# Reworking a Nanobody Interface, One Candidate at a Time

The target is a DUF4352 domain-containing protein from Microbacteriaceae.

Target sequence: MVEATWGQVADLGNGVQATIADSKRLEVKAETPGETSGPAVALTVELTNKSQGSIDVGSPIVTLTDQAGVLGQPTTSSPFKPFTGSVAPGKSAAAVLVFLVPRSDAGPFKLSVTYAAGQPTALFSGTI

Starting nanobody, numbered sequentially along the chain: EVQLVESGGGLVQAGGSLRLSCVASGIDISRRVMAWYRQPPGNERDWVATIGYSSAYYADSVKGRFTVSRDNAKNTLYLQMNSLEPEDTATYYCWDLRDDIWGQGTLVTVSS

Computed backbone of the complex, before any changes:
Amino acid sequence: MVEATWGQVADLGNGVQATIADSKRLEVKAETPGETSGPAVALTVELTNKSQGSIDVGSPIVTLTDQAGVLGQPTTSSPFKPFTGSVAPGKSAAAVLVFLVPRSDAGPFKLSVTYAAGQPTALFSGTI
Amino acid sequence: EVQLVESGGGLVQAGGSLRLSCVASGIDISRRVMAWYRQPPGNERDWVATIGYSSAYYADSVKGRFTVSRDNAKNTLYLQMNSLEPEDTATYYCWDLRDDIWGQGTLVTVSS
Repeated sequence: MVEATWGQVADLGNGVQATIADSKRLEVKAETPGETSGPAVALTVELTNKSQGSIDVGSPIVTLTDQAGVLGQPTTSSPFKPFTGSVAPGKSAAAVLVFLVPRSDAGPFKLSVTYAAGQPTALFSGTI
Repeated sequence: EVQLVESGGGLVQAGGSLRLSCVASGIDISRRVMAWYRQPPGNERDWVATIGYSSAYYADSVKGRFTVSRDNAKNTLYLQMNSLEPEDTATYYCWDLRDDIWGQGTLVTVSS
């Protein structure tokens, strides 16, 4: 596990770096059946592949928790944008991860990102 | 070819201000994660500030005194440094995350 604050780089030790490129609060209007509208946070994660081989980023494991350990509810409603399937050497990919959280929840938050199973986890913390 | 060129460093008295510039060529900085780092004499390079797409983040030691910004029309990243202290003495580097490109650095010396 590699810990960083917003804006710092998490160097995963395998040639891959992760960072929080943007963070904001917003209201989500659910567009997919079964998803919920409401106050949310959006976090943009940028992965940079400085290794010699392509990396698969299509199945990340992500979790957002507040200071009390309460989970944010992930949503695929706009502006959610998943990582695309792979990242070639020397290239980057960005995802916008969206979590419903109460408007009153001031954080700080922790975002856990594992870009593929068996890879090191980046743990980011900060306020939005 | 991507290049970052820092300028604006110099000698300043404690309590003073400087604005550093980082002119980029070969990339469009408007949608890039970019950062300032500094290396005090004889020490490791330390993170100072990051500007993301619409957010900025600061190390605790400079928060409230330093401001990172960019001028997209000039393709230039700035670091405004106020209330400078002797501990801010360092070579300051501009950095582009995506291409892992560093500038050559600009020296800031803060005298008491």

Every structure here is a computed model, and every change in binding is a prediction that no experiment has tested.

## The CDR2 tyrosines and the end of CDR3

Should R31S/Y53L be made in the starting design, the first incumbent, recognition of the target would be expected to deteriorate severely. R31, in the binder's CDR1, had no steady contact with the target. Y53, in CDR2, had several: it packed on the target's A21, D22 and T44, hydrogen-bonded to the target's E46, and paired backbone to backbone with A21. The double mutant could not be placed on the target with confidence. Leucine has neither an aromatic ring nor a hydroxyl, which probably mattered, but the pair does not separate the two mutations. The incumbent stayed as it was.

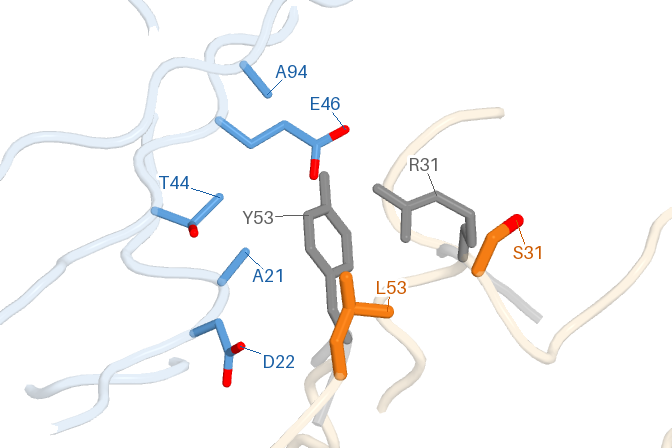
Close-up of R31S/Y53L, with the old side chains in gray, the new ones in orange and target residues including A21, D22, T44 and E46 in blue. Dashes in these pictures mark polar contacts in a single prediction; the text follows the consensus of the predictions, so the two can differ.

One would expect the T50V/D100E candidate, compared with the incumbent, to bind the target far more weakly. In CDR2, the side chain of T50 hydrogen-bonded to the backbone of the target's G7 and packed against that glycine. In CDR3, D100 packed on the target's K50 and formed a salt bridge with it. No reliable pose was found for the variant. Valine is close to threonine in size but has no hydroxyl, so it could not keep the hydrogen bond to G7. Glutamate preserves the negative charge at position 100, yet its part in the loss cannot be excluded. Neither mutation was kept.

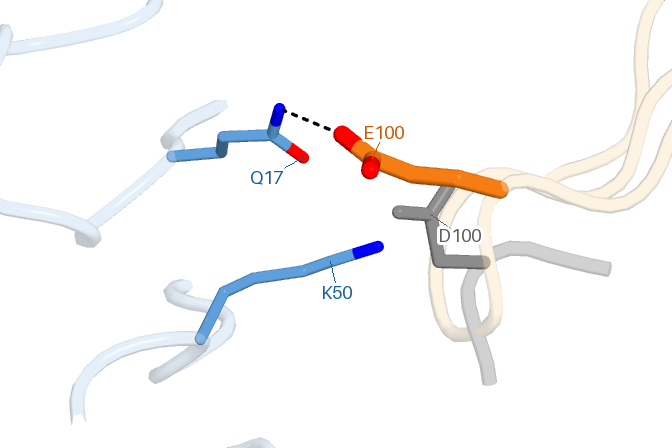
Close-up of D100E beside the target's Q17 and K50.

The model suggested that Y57L would leave affinity for the target much lower than before. This candidate tested a single position, so the predicted loss belongs to it alone. Y57, in CDR2, packed on the target's W6 and G7 and hydrogen-bonded to S23 of the target, at both its backbone and its side chain. With leucine, the model no longer settled on a dependable pose. Leucine is greasy enough to pack but cannot hydrogen-bond through its side chain, a likely reason for the drop. The tyrosine was retained.

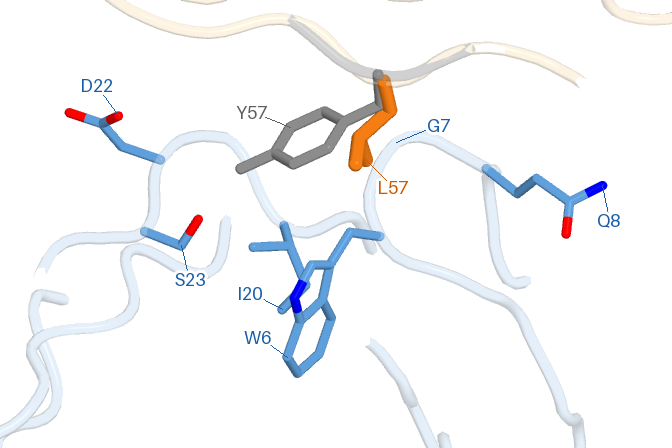
Close-up of Y57L, laid onto the earlier design's pose, near the target's W6, G7 and S23.

D100T was predicted to render the binder neither more nor less potent at binding the target. Threonine has no charge, so the salt bridge between D100 and the target's K50 disappeared, although T100 still packed on that lysine. Nearby, the backbone of the binder's R98 gained a hydrogen bond to K50. The new bond may have offset the lost one, which would fit the even result. With no predicted gain, D100 stayed in the incumbent.

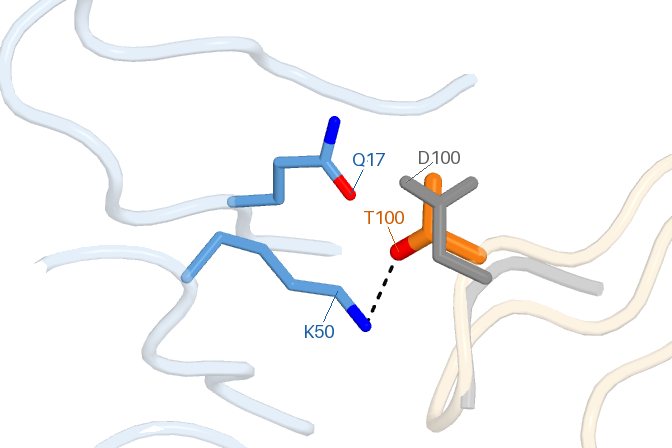
Close-up of D100T beside the target's Q17 and K50.

## The small residues of CDR2

Should G52M/S55L be made, recognition of the target would be predicted to deteriorate severely. G52 only grazed the target's A21. S55 did more, its side chain hydrogen-bonding to the target's D22 and to the backbone of S23. The variant gave no trustworthy pose. Leucine cannot replace the serine's hydrogen bonds, and methionine adds bulk where there had been no side chain; either could be responsible, and the pair leaves the question open. The incumbent was unchanged.

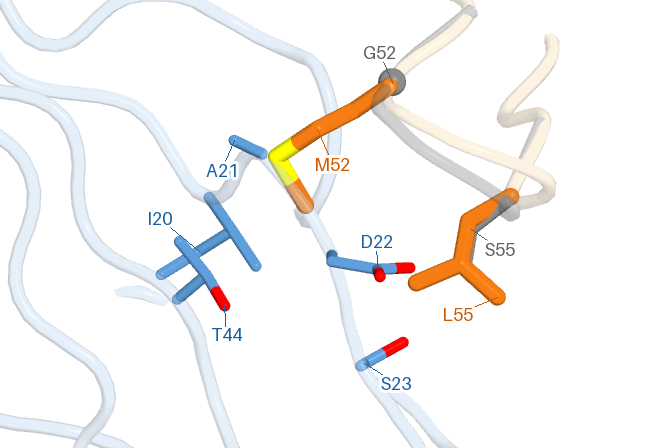
Close-up of G52M/S55L, laid onto the earlier design's pose, near the target's A21, D22 and S23.

One would expect the Y53L/S55G candidate, compared with the incumbent, to bind the target far more weakly. It combined the leucine already seen at position 53 with a glycine at position 55. The mutations put at risk Y53's packing and its hydrogen bond to the target's E46, together with S55's hydrogen bonds to D22 and S23 of the target. Again the model could not dock the variant convincingly. Neither new residue has a side chain able to hydrogen-bond, a plausible cause, though the shares of the two remain unknown. Both original residues were kept.

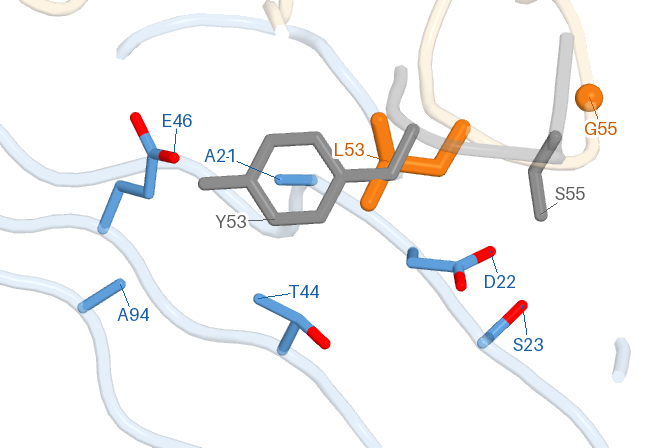
Close-up of Y53L/S55G near the target's A21, D22, S23 and E46.

The model suggested that S54A would leave affinity for the target where it was. S54 sits between Y53 and S55 in CDR2, and its one listed contact was a hydrogen bond to the target's D22. Alanine cannot make that bond, and A54 merely brushed the target's A21 and D22. The bond therefore seems to have contributed little to the predicted binding. S54 remained in the incumbent.

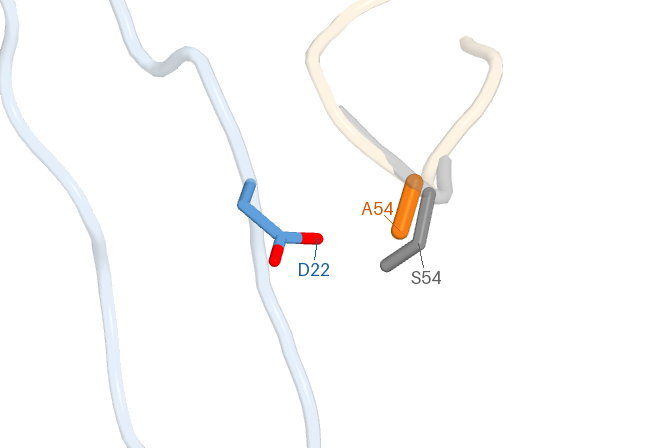
Close-up of S54A beside the target's D22.

G52W/Y57N was predicted to render the binder far less potent at binding the target. Tryptophan put the largest of side chains where G52 had lightly touched the target's A21. Asparagine replaced the ring that had packed on the target's W6 and G7 and hydrogen-bonded to S23. No confident placement emerged. Asparagine is polar but small and not aromatic, so it could hardly reproduce the tyrosine's packing. Y57L had been enough on its own to cause a large predicted loss, yet that does not show how much G52W added here. The incumbent stood.

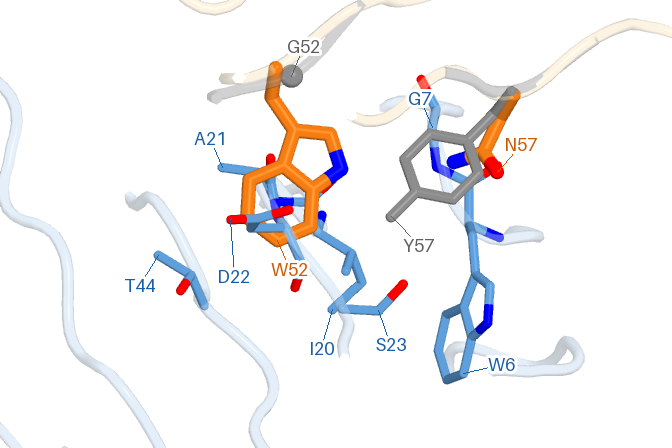
Close-up of G52W/Y57N, laid onto the earlier design's pose, near the target's W6, G7, A21 and S23.

## CDR3 beside K50

Should D99E/D100T be made, recognition of the target would be expected to improve. D99, in CDR3, had made no steady contact, whereas the backbone of E99 hydrogen-bonded to the target's K50. T100 packed on K50 without the former salt bridge, and the binder's L97 lost its packing on the target's T19. Since D100T alone had made no predicted difference, the gain appears to depend on D99E, at least when threonine is at position 100. The longer acidic side chain may sit more favorably near the positively charged lysine. Both mutations were carried forward in a new incumbent.

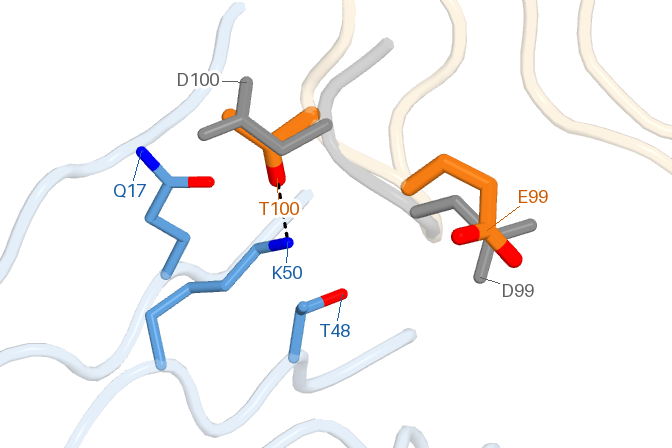
Close-up of D99E/D100T near the target's Q17, T48 and K50.

One would expect the E99R candidate, compared with the incumbent, to bind the target more weakly. The mutation reversed the charge at position 99, and the backbone hydrogen bond to the target's K50 was lost, leaving R99 without a steady contact. L97 regained its packing on the target's T19, evidently not enough to compensate. Arginine and lysine are both positively charged, so repulsion is a reasonable explanation. E99 was kept.

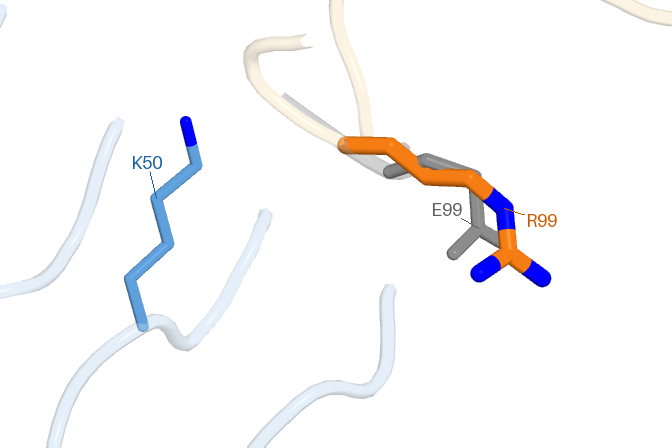
Close-up of E99R beside the target's K50.

## Polar and charged positions in the loops

The model suggested that S55P/R98N would leave affinity for the target much lower than before. S55 supplied the hydrogen bonds to the target's D22 and S23 already described. R98, in CDR3, formed a salt bridge with the target's E46 and packed on S92. The variant had no dependable pose. Proline's side chain cannot hydrogen-bond, and asparagine has no charge with which to pair with E46; the two effects cannot be told apart. Both mutations were dropped.

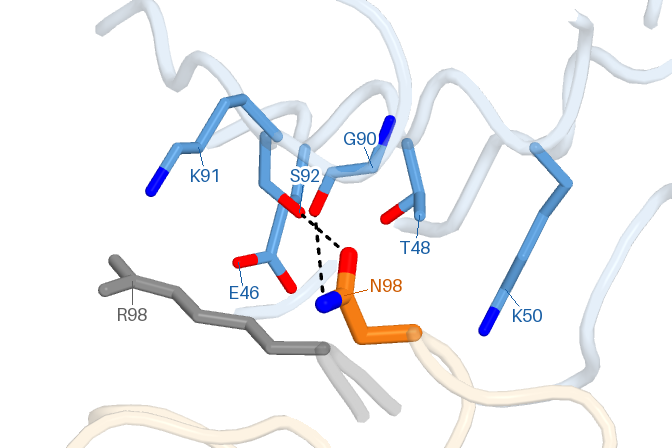
Close-up of R98N near the target's E46, K50 and S92.

Y53N/S54R was predicted to render the binder far less potent at binding the target. At position 53 it removed the ring that packed on the target's A21 and T44 and the hydroxyl-bearing side chain that bonded to E46. At position 54 it exchanged a small partner of the target's D22 for a long, positively charged one. Opposite charges might have been expected to help beside D22, but the model found no convincing pose. The loss of the aromatic ring is one likely contributor, with the arginine's effect unresolved. The incumbent was left alone.

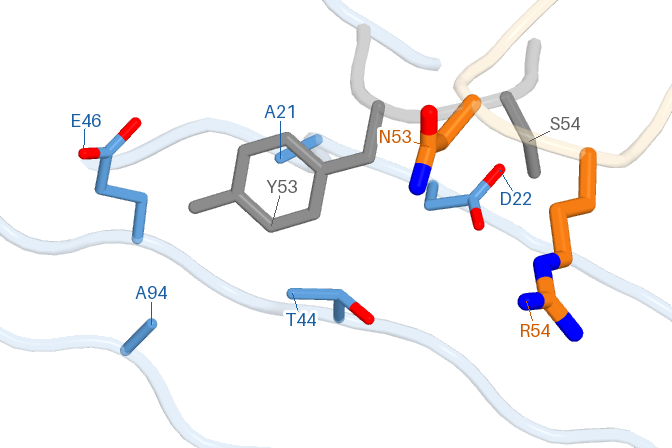
Close-up of Y53N/S54R near the target's A21, D22, T44 and E46.

Should D28T/S54N be made, recognition of the target would be predicted to improve. Position 28, in CDR1, had no steady contact before or after the mutation. N54 kept the hydrogen bond to the target's D22 that S54 had made, and the binder's V33 gained packing on the target's T19. These modest changes do not clearly explain the gain, and the pair does not show which mutation produced it. Both entered the new incumbent.

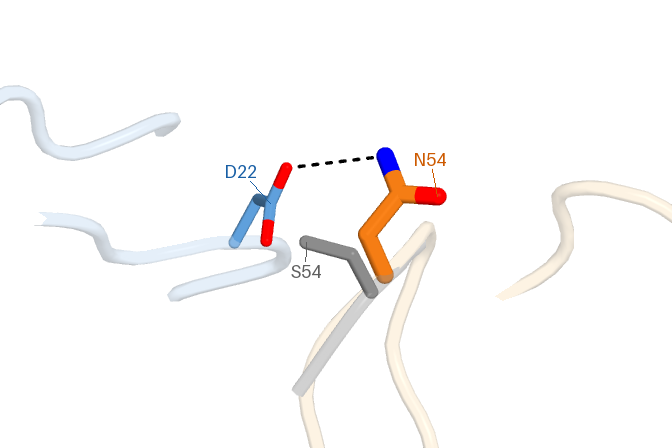
Close-up of S54N beside the target's D22.

## Position 97 and the strands beneath it

One would expect the S55E/L97H candidate, compared with the incumbent, to bind the target more weakly. In CDR3, L97 had packed only on the target's E46. H97 reached much further, packing on the target's Q17, A18, T19, E46 and L47 and hydrogen-bonding to E46 and the backbone of Q17. E55, however, lost the serine's hydrogen bonds and hardly met the target's D22 and S23. Two negative charges, E55 and D22, would tend to repel, which may have outweighed the histidine's contacts, although neither mutation was tested alone. S55 and L97 both stayed.

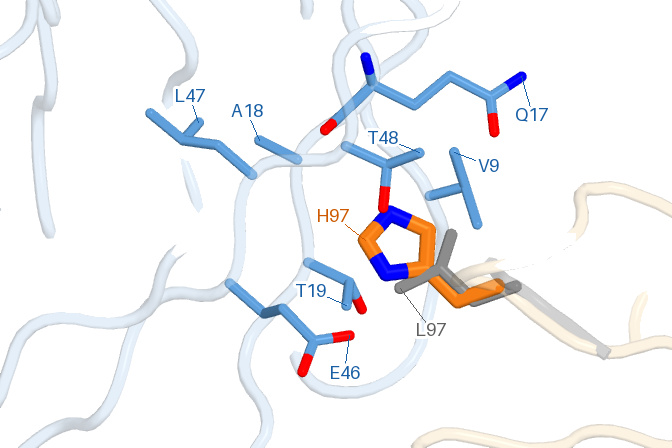
Close-up of L97H near the target's Q17, T19, E46 and L47.

The model suggested that L97F would leave affinity for the target much higher than before. As the only mutation, it accounts for the whole predicted gain. Where L97 had packed on the target's E46 alone, F97 packed on V9, Q17, A18, T19, E46, L47 and T48 of the target. A large, nonpolar aromatic ring suits such a broad, partly greasy surface, the probable source of the improvement. F97 joined the incumbent.

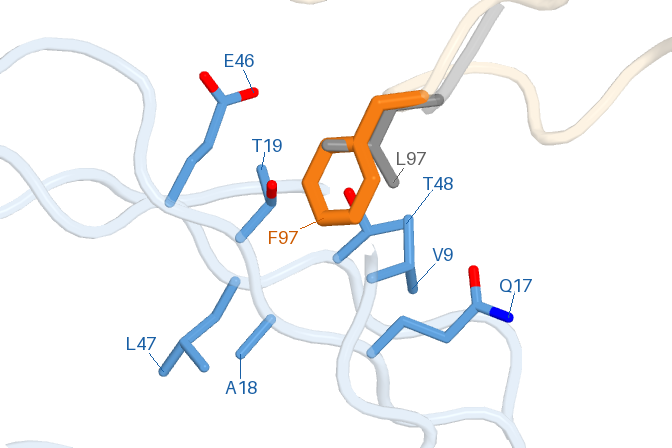
Close-up of L97F near the target's V9, Q17, T19, E46, L47 and T48.

## CDR2 against A21 and E46

G52L/Y53F was predicted to render the binder far less potent at binding the target. Phenylalanine keeps the aromatic ring of Y53 but lacks the hydroxyl, so its side chain could not hydrogen-bond to the target's E46. Leucine, meanwhile, added bulk at G52, next to the target's A21. The variant could not be positioned with confidence. Either change might have been to blame, and the pair cannot decide between them. Neither was adopted.

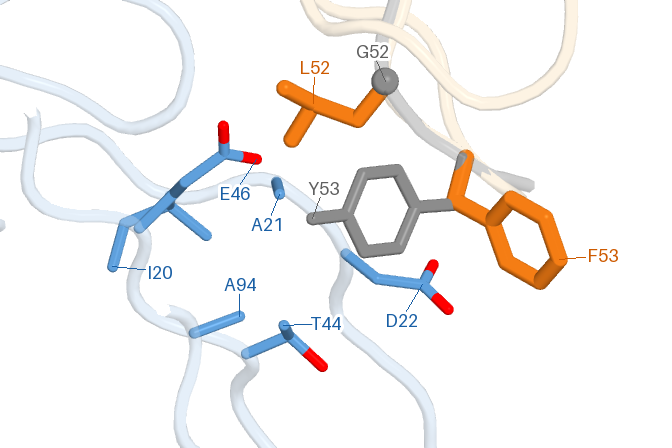
Close-up of G52L/Y53F, laid onto the earlier design's pose, near the target's A21, D22, T44 and E46.

The overall best was therefore the incumbent carrying D28T, S54N, L97F, D99E and D100T, predicted to bind far better than the starting design.

Final nanobody: EVQLVESGGGLVQAGGSLRLSCVASGITISRRVMAWYRQPPGNERDWVATIGYNSAYYADSVKGRFTVSRDNAKNTLYLQMNSLEPEDTATYYCWDFRETIWGQGTLVTVSS

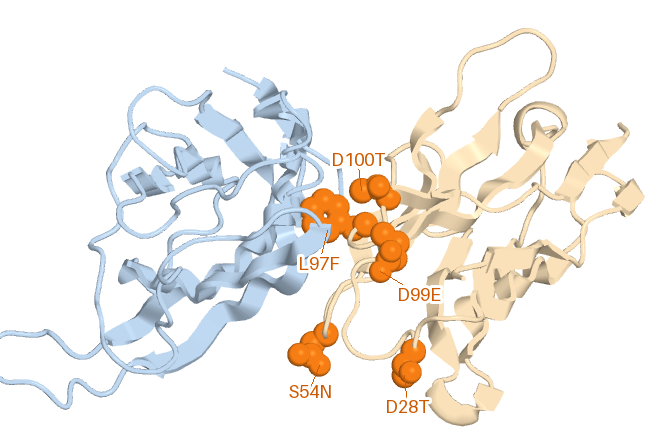
The whole final complex, with the target in pale blue, the binder in pale orange and the side chains that differ from the start as orange spheres.

## What this target wants from a binder

The predictions favor a large, nonpolar aromatic residue at position 97, spread over the target's V9, Q17 to T19 and E46 to T48. This is the clearest gain, since L97F was tested alone. They also favor tyrosine at position 57, where leucine alone was costly, to pack on W6 and G7 and hydrogen-bond to S23.

Other positions call for more caution. Every replacement of Y53 came with a large predicted loss, but always alongside a second mutation; keeping both its ring and its hydroxyl is the prudent choice. The same holds for the small hydroxyl residues T50, facing G7, and S55, facing D22 and S23, and for the positive charge of R98, facing E46. Glycine is the safer choice at position 52, as all three larger residues appeared in failing pairs.

Position 54 tolerated alanine, and asparagine belonged to a favorable pair. Near the target's K50, glutamate is favored at position 99 and arginine is best avoided, while position 100 accepted threonine in place of aspartate without predicted cost. In the final model the hydrogen bond to K50 comes from the backbone of R98 rather than E99, so the benefit at position 99 should not be tied to one contact.